Scientist: The target is yeast Sedlin: MTILFVSLISRDNRPLYIQPFVAGSAADERTANELLKYNFLSHMSLDIFESPFAQPAPDPNTKKTYVLLFVQDGVYVFGHQTSTGLRIVVGATRAENELPDEGLNGVFADIQRAYLKLVCNPFKTIESENEEIENPRFDRQIKEAVARWENRSLST

The starting design is a 78-residue minibinder: MSKLDKIIKLFEKMIKETDNSKFKYIHRRFKRALKWLKYFKRKIEKNGYSESVEDNSAFLFRERLKVLEKEYRLIKSQ

Modelled complex:
């Protein structure tokens, strides 16, 4: 399984952050079309988060803090809503025909921790809960969280 | 007027038309979709993406609009 993107969504359904994990630059048309795809998948996840009939709770028989929201075009879209209403979305593709556990608890925890560091920083004087995140340290922390997850099976 | 600007106007029309208590759920979905369209439009403007990327965006958000309008018509007919 490979992580394709990470998204953060405000309580007010505003996109805060989308980080793709594919090769390319922002000016590359391929990268732009992938960002569009991930923007759209992240938007679609809100149909589940906001649905009165959706089951947002993790399986009680697992220790997972997240849920599978939907699968589209070979992309598994996982989500977690924090107690403050922040929504974290992780899109991944399946690389193996058998994967017993995604092991994404650490990824979701690391992303939430990175966000809390960003919003609780006293030197960040202007923080709108709907303001897009443009912060190189935050970018690095998200990339590091994904890299730790990517290395989880290799270190065994 | 860009293709995305035309679609923004269509979403704004539907947001105005659904702004009442009967359509509260679908109204929020129109508003949410417009927020995400505007977000991607800002990315196009900031990064200088090609007209081809704008056309792809317009297609996807127009298809989303059609889905939401169909659901609105079903609610309205009840």
């Amino acid at each position: 399984m490979t992580i394709l993107f990470v998204s953060l969504i405000s309580r007010d359904n505003r996109p805060l952050y989308i980080q793709p994990f594919v090769a390319g630059s922002a000016a590359d048309e391929r990268t732009a079309n992938e960002l569009l795809k991930y923007n759209f998948l992240s938007h679609m996840s809100l149909d589940i988060f906001e649905s009165p009939f959706a089951q947002p709770a993790p399986d009680p028989n697992t220790k997972k803090t997240y849920v599978l929201l939907f699968v589209q075009d070979g992309v598994y879209v996982f989500g977690h809503q924090t107690s403050t209403g922040l929504r974290i979305v992780v899109g991944a593709t399946r690389a193996e025909n058998e994967l017993p556990d995604e092991g994404l608890n650490g990824v979701f925890a690391d992303i939430q921790r990175a966000y809390l560091k960003l919003v609780c920083n006293p030197f960040k004087t202007i923080e709108s809960e709907n303001e897009e995140i443009e912060n190189p340290r935050f970018d690095r922390q998200i990339k590091e969280a994904v890299a730790r997850w990517e290395n989880r099976s290799l270190s065994t | 007027m860009s293709k995305l600007d035309k679609i923004i106007k269509l979403f704004e029309k539907m947001i105005k038309e659904t702004d009442n208590s009967k359509f509260k759920y679908i109204h929020r979905r129109f508003k949410r979709a417009l927020k995400w369209l505007k977000y991607f439009k800002r990315k196009i403007e900031k990064n200088g993406y090609s007209e081809s990327v704008e056309d792809n965006s317009a297609f996807l958000f127009r298809e989303r609009l059609k889905v939401l309008e169909k659901e609105y018509r079903l609610i309205k007919s009840q």

How does it sit?

Colleague: Its second and third helices lie against Sedlin's helical stretch from Glu29 to Glu50. Binder Trp36 nestles among the target's Ile9, Pro15, Asn39, Ser42, His43 and Leu46, while binder arginines pair with target Asp47 and Glu50. The structures, and every effect judged from their interfaces, are computed rather than measured.

Scientist: Binder Tyr39 rests against Sedlin's Pro15, Ile18 and Glu132. Would the design be predicted to bind better or worse after Tyr39→Met?

Colleague: Neither, it should be similar, so the starting design remains our template. Methionine keeps only the Pro15 contact, which suggests that a nonpolar side chain there is enough.

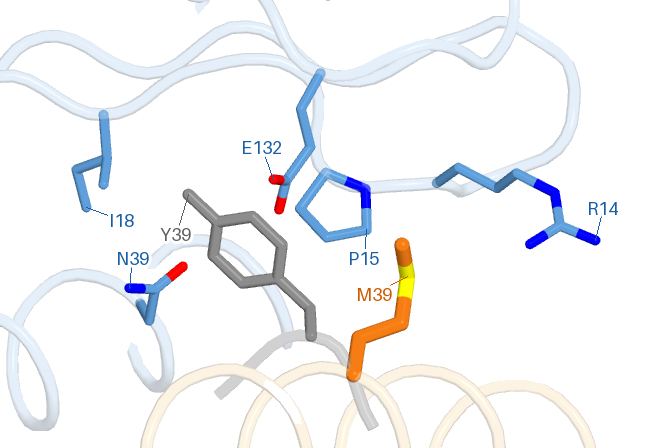
Tyr39→Met near target Pro15, Ile18 and Glu132, with the old side chain gray, the new one orange and target residues blue. These views use one predicted model apiece and draw its polar contacts as dashes; the text counts only contacts that most of the models share.

Scientist: Binder Arg29 forms a salt bridge with target Asp47. Would ordering Arg29→Glu give me a better predicted binder?

Colleague: No, a worse one, with no reliable placement on Sedlin. Glutamate probably turns attraction to Asp47 into repulsion.

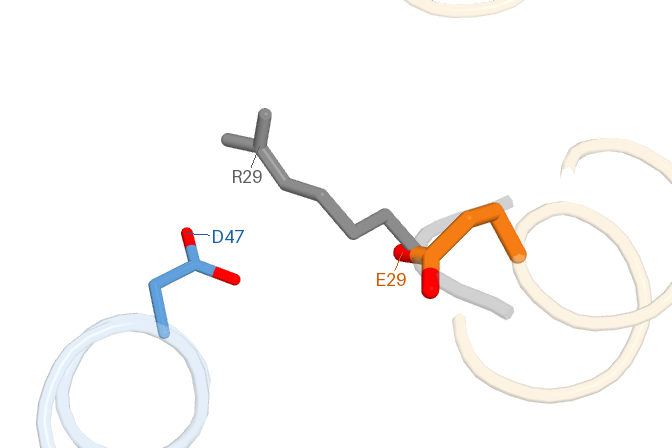
Arg29→Glu beside target Asp47.

Scientist: Binder Lys46 pairs with target Glu134. Summarise the expected consequence of Lys46→Arg.

Colleague: Essentially unaltered binding, so lysine stays. Arginine reaches both Glu132 and Glu134 on the target, but keeping the positive charge may be all that counts.

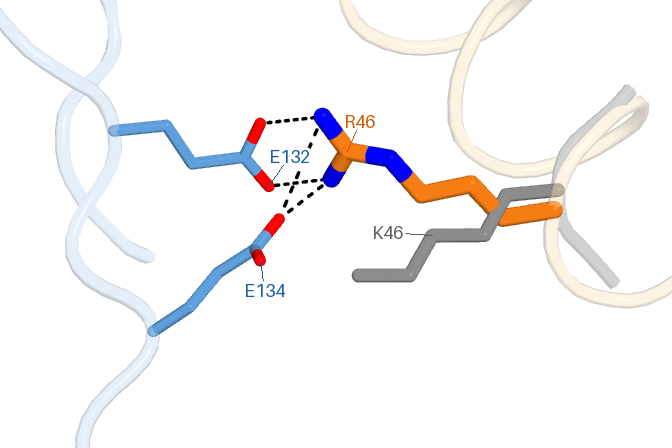
Lys46→Arg with target Glu132 and Glu134.

Scientist: Tyr49, in a binder loop, touches target Ala32. Does Tyr49→Glu make the modelled binder stick better?

Colleague: No, it makes predicted binding worse, and the arrangement of the complex becomes uncertain. A charged carboxylate is probably a poor neighbour for this nonpolar patch.

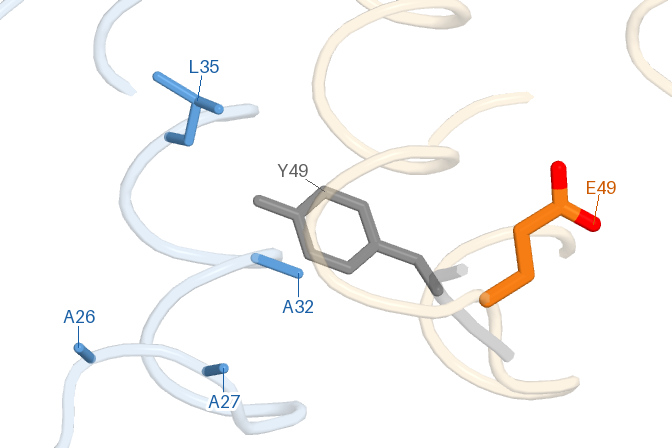
Tyr49→Glu near target Ala27, Ala32 and Leu35.

Scientist: Take that same tyrosine against target Ala32. Tell me whether Tyr49→Phe leaves predicted binding better or worse.

Colleague: Better, and it becomes the template. Phenylalanine lies against Sedlin's Ala27, Ala32 and Leu35. Dropping the hydroxyl likely suits these side chains, which offer it no hydrogen bond.

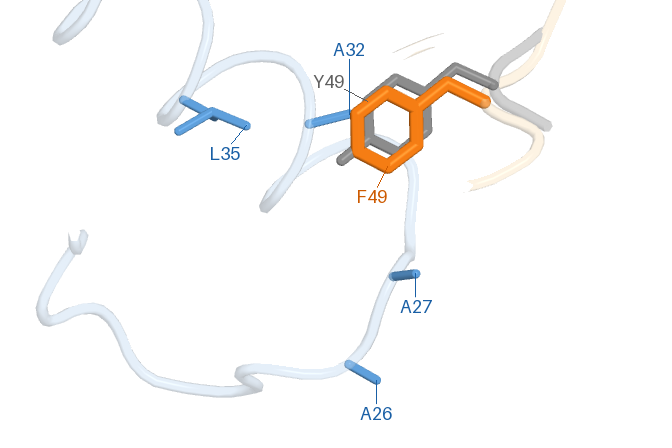
Tyr49→Phe near target Ala27, Ala32 and Leu35.

Scientist: With binder Phe49 on those three residues, is Phe49→Met a predicted upgrade or downgrade?

Colleague: Neither, a sideways move, and we keep phenylalanine. Methionine makes no persistent contact with Sedlin, so the contacts don't explain the tie. Nonpolar character may matter more here than an exact fit.

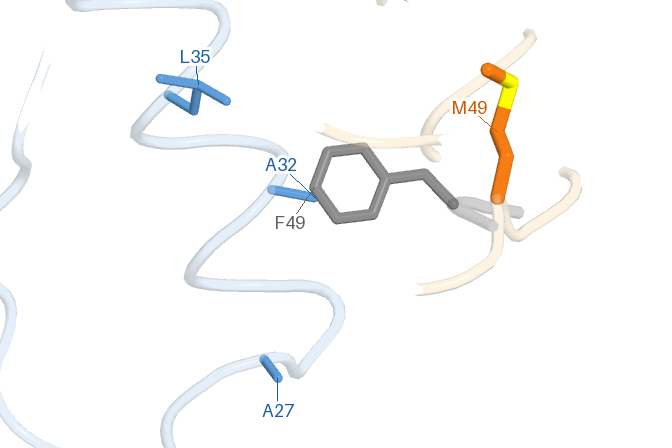
Phe49→Met near target Ala27, Ala32 and Leu35.

Scientist: Binder Arg64 touches target Phe40, hydrogen-bonds to His43 and forms a salt bridge with Asp47. Should binding be better or worse after Arg64→Tyr?

Colleague: Better, by prediction, so the template takes it. Tyrosine gives up both polar links and settles against target Phe40 and His43, whose rings plausibly prefer an aromatic partner. Binder Arg29 loses its bridge to Asp47 too, while binder Arg32 gains links to target His43 and Glu50.

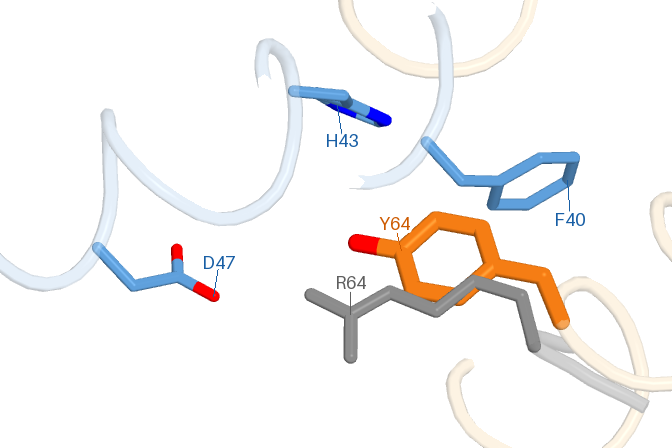
Arg64→Tyr with target Phe40, His43 and Asp47.

Scientist: Binder Asn56 hydrogen-bonds to target Asn33. Would ordering Asn56→Gln get me a better predicted binder?

Colleague: No, a far worse one. Glutamine only grazes Asn33, and binder Arg32 loses its hold on target His43. The extra methylene may carry the amide past its partner, though that is a small change for so large a drop.

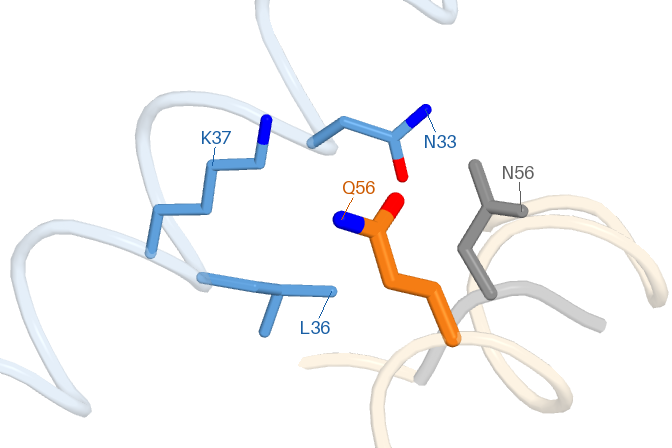
Asn56→Gln near target Asn33, Leu36 and Lys37.

Scientist: Binder Arg32 bridges to target Asp47 and Glu50, and Tyr39 touches target Pro15, Ile18 and Glu132. Binder Phe40 meets target Leu35 and Leu36, and Phe61 meets Sedlin's own Phe40. Summarise the prediction for Arg32→Pro + Tyr39→Arg + Phe40→Ile + Phe61→Lys.

Colleague: Greatly reduced binding, with no trustworthy docking. Proline could disrupt the helix while removing two salt bridges, and two rings give way to charges, but no single mutation can be blamed.

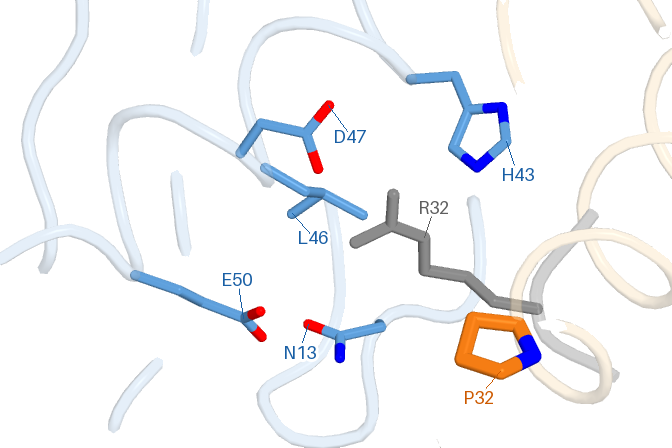
Arg32→Pro laid onto the template's pose, near target His43, Leu46, Asp47 and Glu50.

Scientist: Binder Arg29 now only brushes target Asp47. Does Arg29→Pro help the design stick, as modelled?

Colleague: No, it makes binding much worse, and the model cannot place the binder with confidence. Proline lacks the backbone hydrogen a helix needs, so it probably distorts the one carrying Arg32 and Trp36.

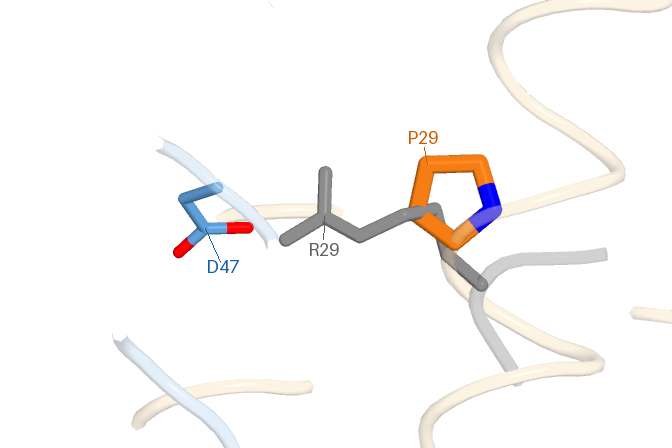
Arg29→Pro beside target Asp47.

Scientist: Binder Phe40 leans on target Leu35 and Leu36. Tell me whether Phe40→Asn leaves expected binding better or worse than the template's.

Colleague: Better, and we carry it forward. Asparagine still touches target Leu36 and adds hydrogen bonds to its backbone and to target Asn39. A small amide seems to use polar partners that the ring could not. Binder Arg29 also regains its bridge, and binder Tyr25 meets target Pro52.

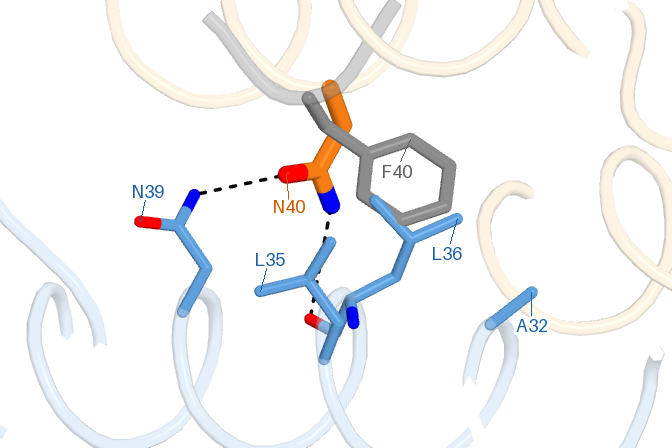
Phe40→Asn with target Leu35, Leu36 and Asn39.

Scientist: Binder Leu10 has no lasting target contact. Lys35 hydrogen-bonds to the backbone of target Asp12 and sits against the like-charged Arg14. Binder Lys43 pairs with target Glu132, and Leu60 touches target Lys37 and Phe40. Is Leu10→Glu + Lys35→Ile + Lys43→Val + Leu60→Tyr a predicted upgrade or downgrade?

Colleague: An upgrade, and all four enter the template. Glu10 stays off the interface, Ile35 rests on target Arg14, Val43 skims target Leu35, Leu36 and Asn39, and Tyr60 keeps leucine's partners. Binder Arg42 takes over the bridge to Glu132, while binder Asn40 loses its backbone hydrogen bond. Relieving repulsion near Arg14 may help, but the credit belongs to the set.

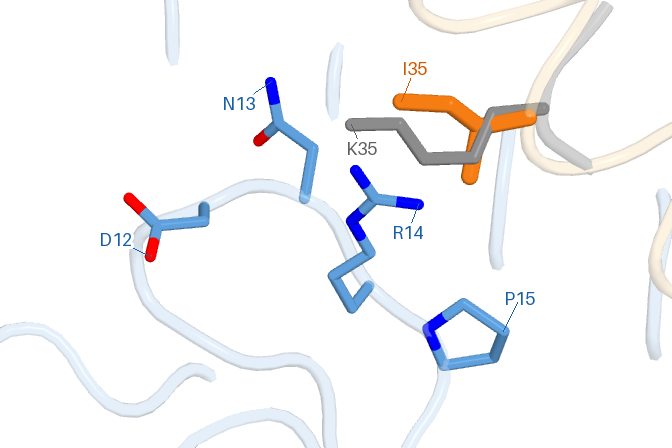
Lys35→Ile near target Asp12, Asn13, Arg14 and Pro15.

Scientist: Binder Tyr39 now lies against target Pro15 and Glu132. Would we expect better or worse binding after Tyr39→Arg alone?

Colleague: Far worse, apparently, with no dependable pose. Although Glu132 is close, so is target Arg14. Since methionine was tolerated, this spot probably wants uncharged bulk against Pro15.

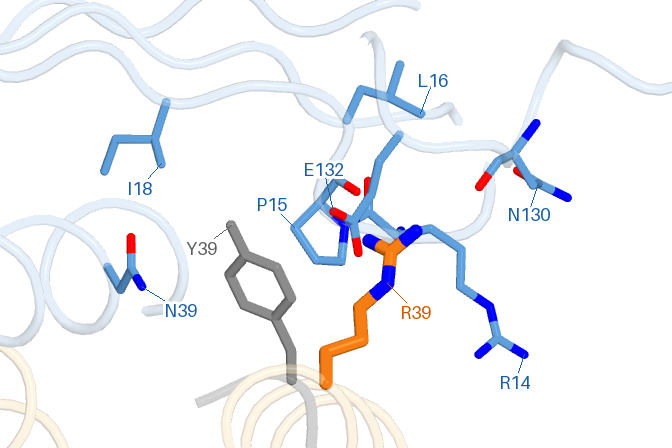
Tyr39→Arg laid onto the template's pose, near target Arg14, Pro15, Ile18 and Glu132.

Scientist: Binder Ala33 makes only faint contact with target His43. Would ordering Ala33→Tyr give me a better predicted binder?

Colleague: No, a much worse one. Tyrosine reaches target His43 and Asp47, even hydrogen-bonding to the latter, but binder Arg32 loses its bridge to target Glu50 and its bond to the Leu46 backbone. The ring likely crowds a tight spot at its neighbour's expense.

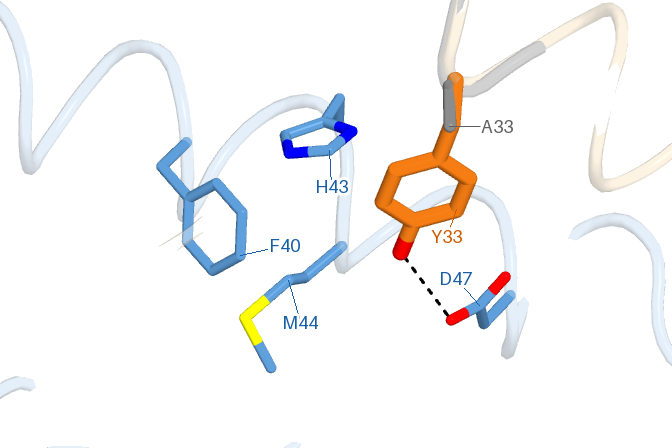
Ala33→Tyr near target Phe40, His43, Met44 and Asp47.

Scientist: Binder Arg42 holds the salt bridge to target Glu132. Summarise the computed consequence of Arg42→Ile.

Colleague: Sharply reduced binding. Isoleucine finds no regular partner, and binder Arg28 also loses its bridge to target Glu50. With Lys43 already gone, Arg42 may be needed to balance the charge of Glu132.

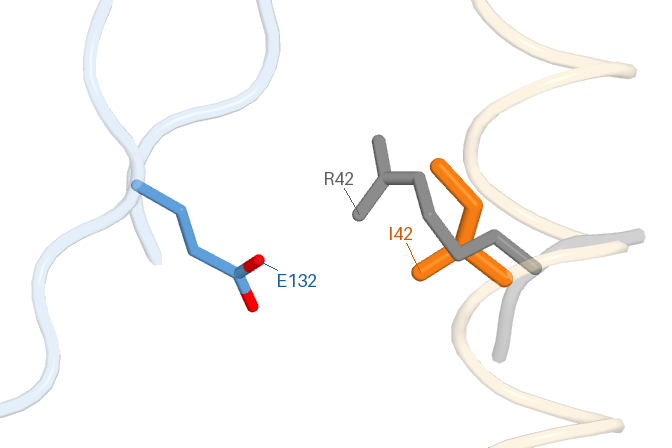
Arg42→Ile beside target Glu132.

Scientist: Binder Tyr25 covers target Ser51 and Pro52, and Val43 skims target Leu35, Leu36 and Asn39. Binder Val53 touches target Glu29, Ala32 and Leu36, and Ser57 touches Leu36 too. Does Tyr25→His + Val43→Ile + Val53→Gly + Ser57→Asn improve modelled binding?

Colleague: No, it makes it far worse. Ile43 meets target Leu35 and Asn57 keeps Leu36, but His25 loses steady contact and Gly53 hardly reaches target Asn33 and Leu36. Lost packing and a helix loosened by glycine are plausible causes, though neither is isolated.

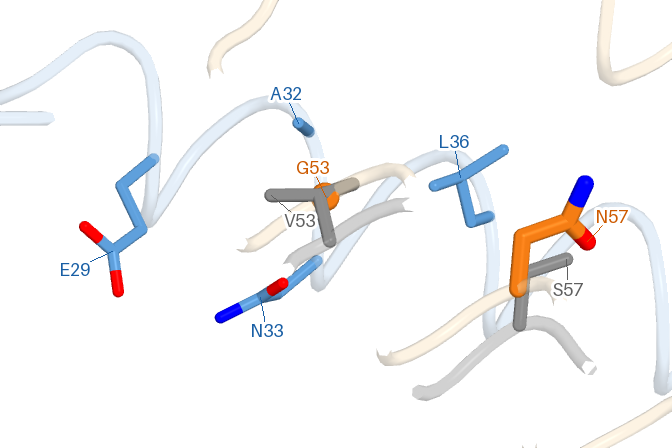
Val53→Gly + Ser57→Asn near target Glu29, Ala32, Asn33 and Leu36.

Scientist: Ser50, in the binder loop, hydrogen-bonds to target Glu29. Tell me whether Ser50→Lys leaves predicted binding better or worse.

Colleague: Neither, it looks about equal, and serine stays. Lysine only grazes Glu29, forming no salt bridge. Binder Ser52 picks up a hydrogen bond to that glutamate, perhaps compensating.

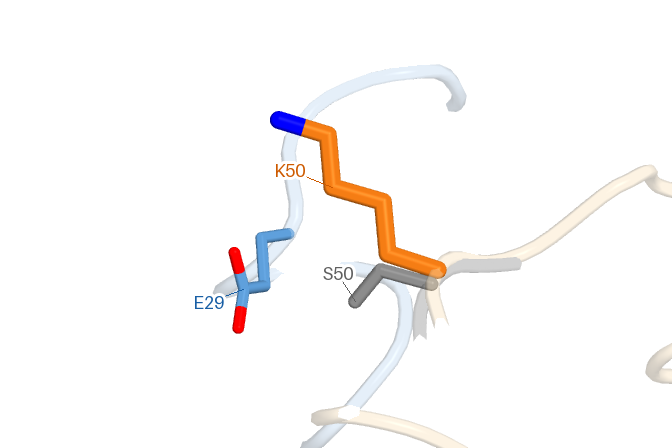
Ser50→Lys beside target Glu29.

Scientist: Binder Asn56 still hydrogen-bonds to target Asn33. Is Asn56→His an expected upgrade or downgrade?

Colleague: Neither, a sideways move that leaves the template unchanged. Histidine rests against Asn33 without the hydrogen bond, so that bond appears replaceable. Set beside glutamine, this suggests that staying in close contact is what matters.

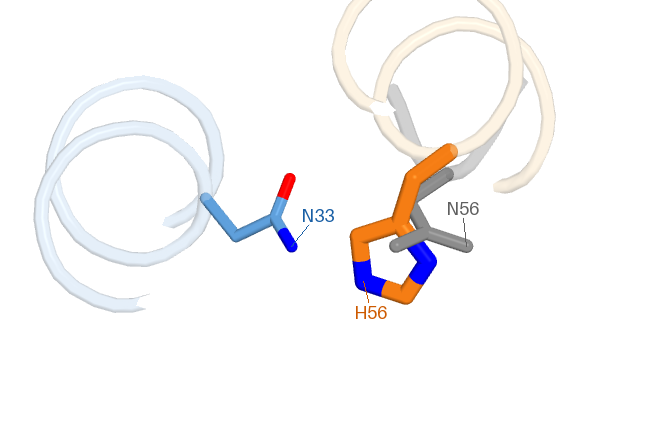
Asn56→His beside target Asn33.

Scientist: Binder Tyr25 covers target Ser51 and Pro52, while Ser50 and Asn56 bond to target Glu29 and Asn33. Binder Tyr64 now spans target Phe40, His43, Met44 and Asp47, hydrogen-bonding to the aspartate. Would predicted binding be better or worse after Tyr25→Ser + Ser50→Asp + Asn56→Ile + Tyr64→Ala?

Colleague: Much worse, and no convincing complex emerges. Two rings disappear, a polar partner for Asn33 goes, and an acid lands by Glu29. Any of these could contribute.

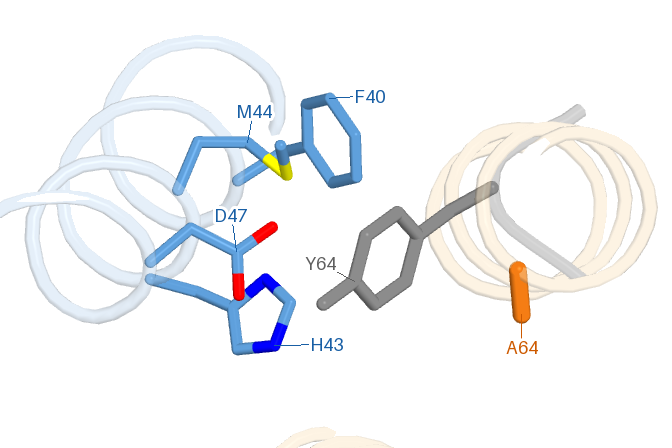
Tyr64→Ala laid onto the template's pose, near target Phe40, His43, Met44 and Asp47.

Scientist: Which design comes out best overall?

Colleague: The template carrying Leu10→Glu + Lys35→Ile + Phe40→Asn + Lys43→Val + Tyr49→Phe + Leu60→Tyr + Arg64→Tyr. It has a confidently modelled interface and is predicted to bind far better than the starting design.

Its sequence is: MSKLDKIIKEFEKMIKETDNSKFKYIHRRFKRALIWLKYNKRVIEKNGFSESVEDNSAFYFREYLKVLEKEYRLIKSQ

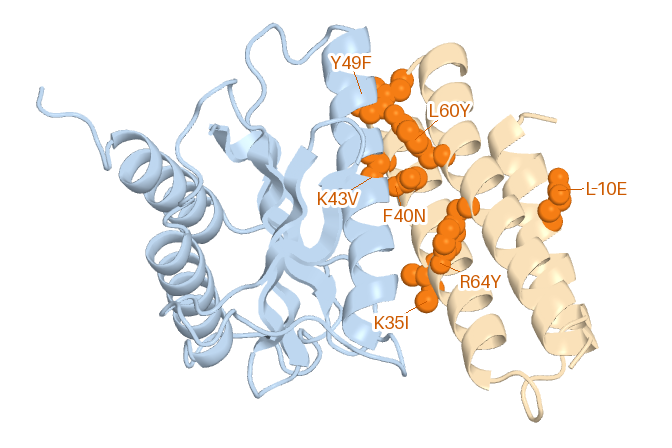
The final complex, with the target pale blue, the binder pale orange and the side chains that differ from the start as orange spheres.

Scientist: So what does Sedlin want from a binder?

Colleague: The predictions favor a nonpolar and aromatic centre flanked by positive charges. Binder Trp36 fills the site around target Pro15, His43 and Leu46, though it was never varied. Binder Tyr60, Phe61 and Tyr64 gather around target Phe40, with tyrosine preferred to arginine at 64. Binder arginines 28, 29 and 32 face target Asp47 and Glu50, while Arg42 and a positive residue at 46 meet target Glu132 and Glu134.

Elsewhere on the binder, they favor uncharged bulk at 39, a nonpolar side chain at 49, a small amide at 40 beside target Asn39, and asparagine or histidine at 56 against target Asn33. They argue against proline in the second helix, acids at 29 or 49, arginine at 39, glutamine at 56, a large ring at 33, and removing the charge at 42.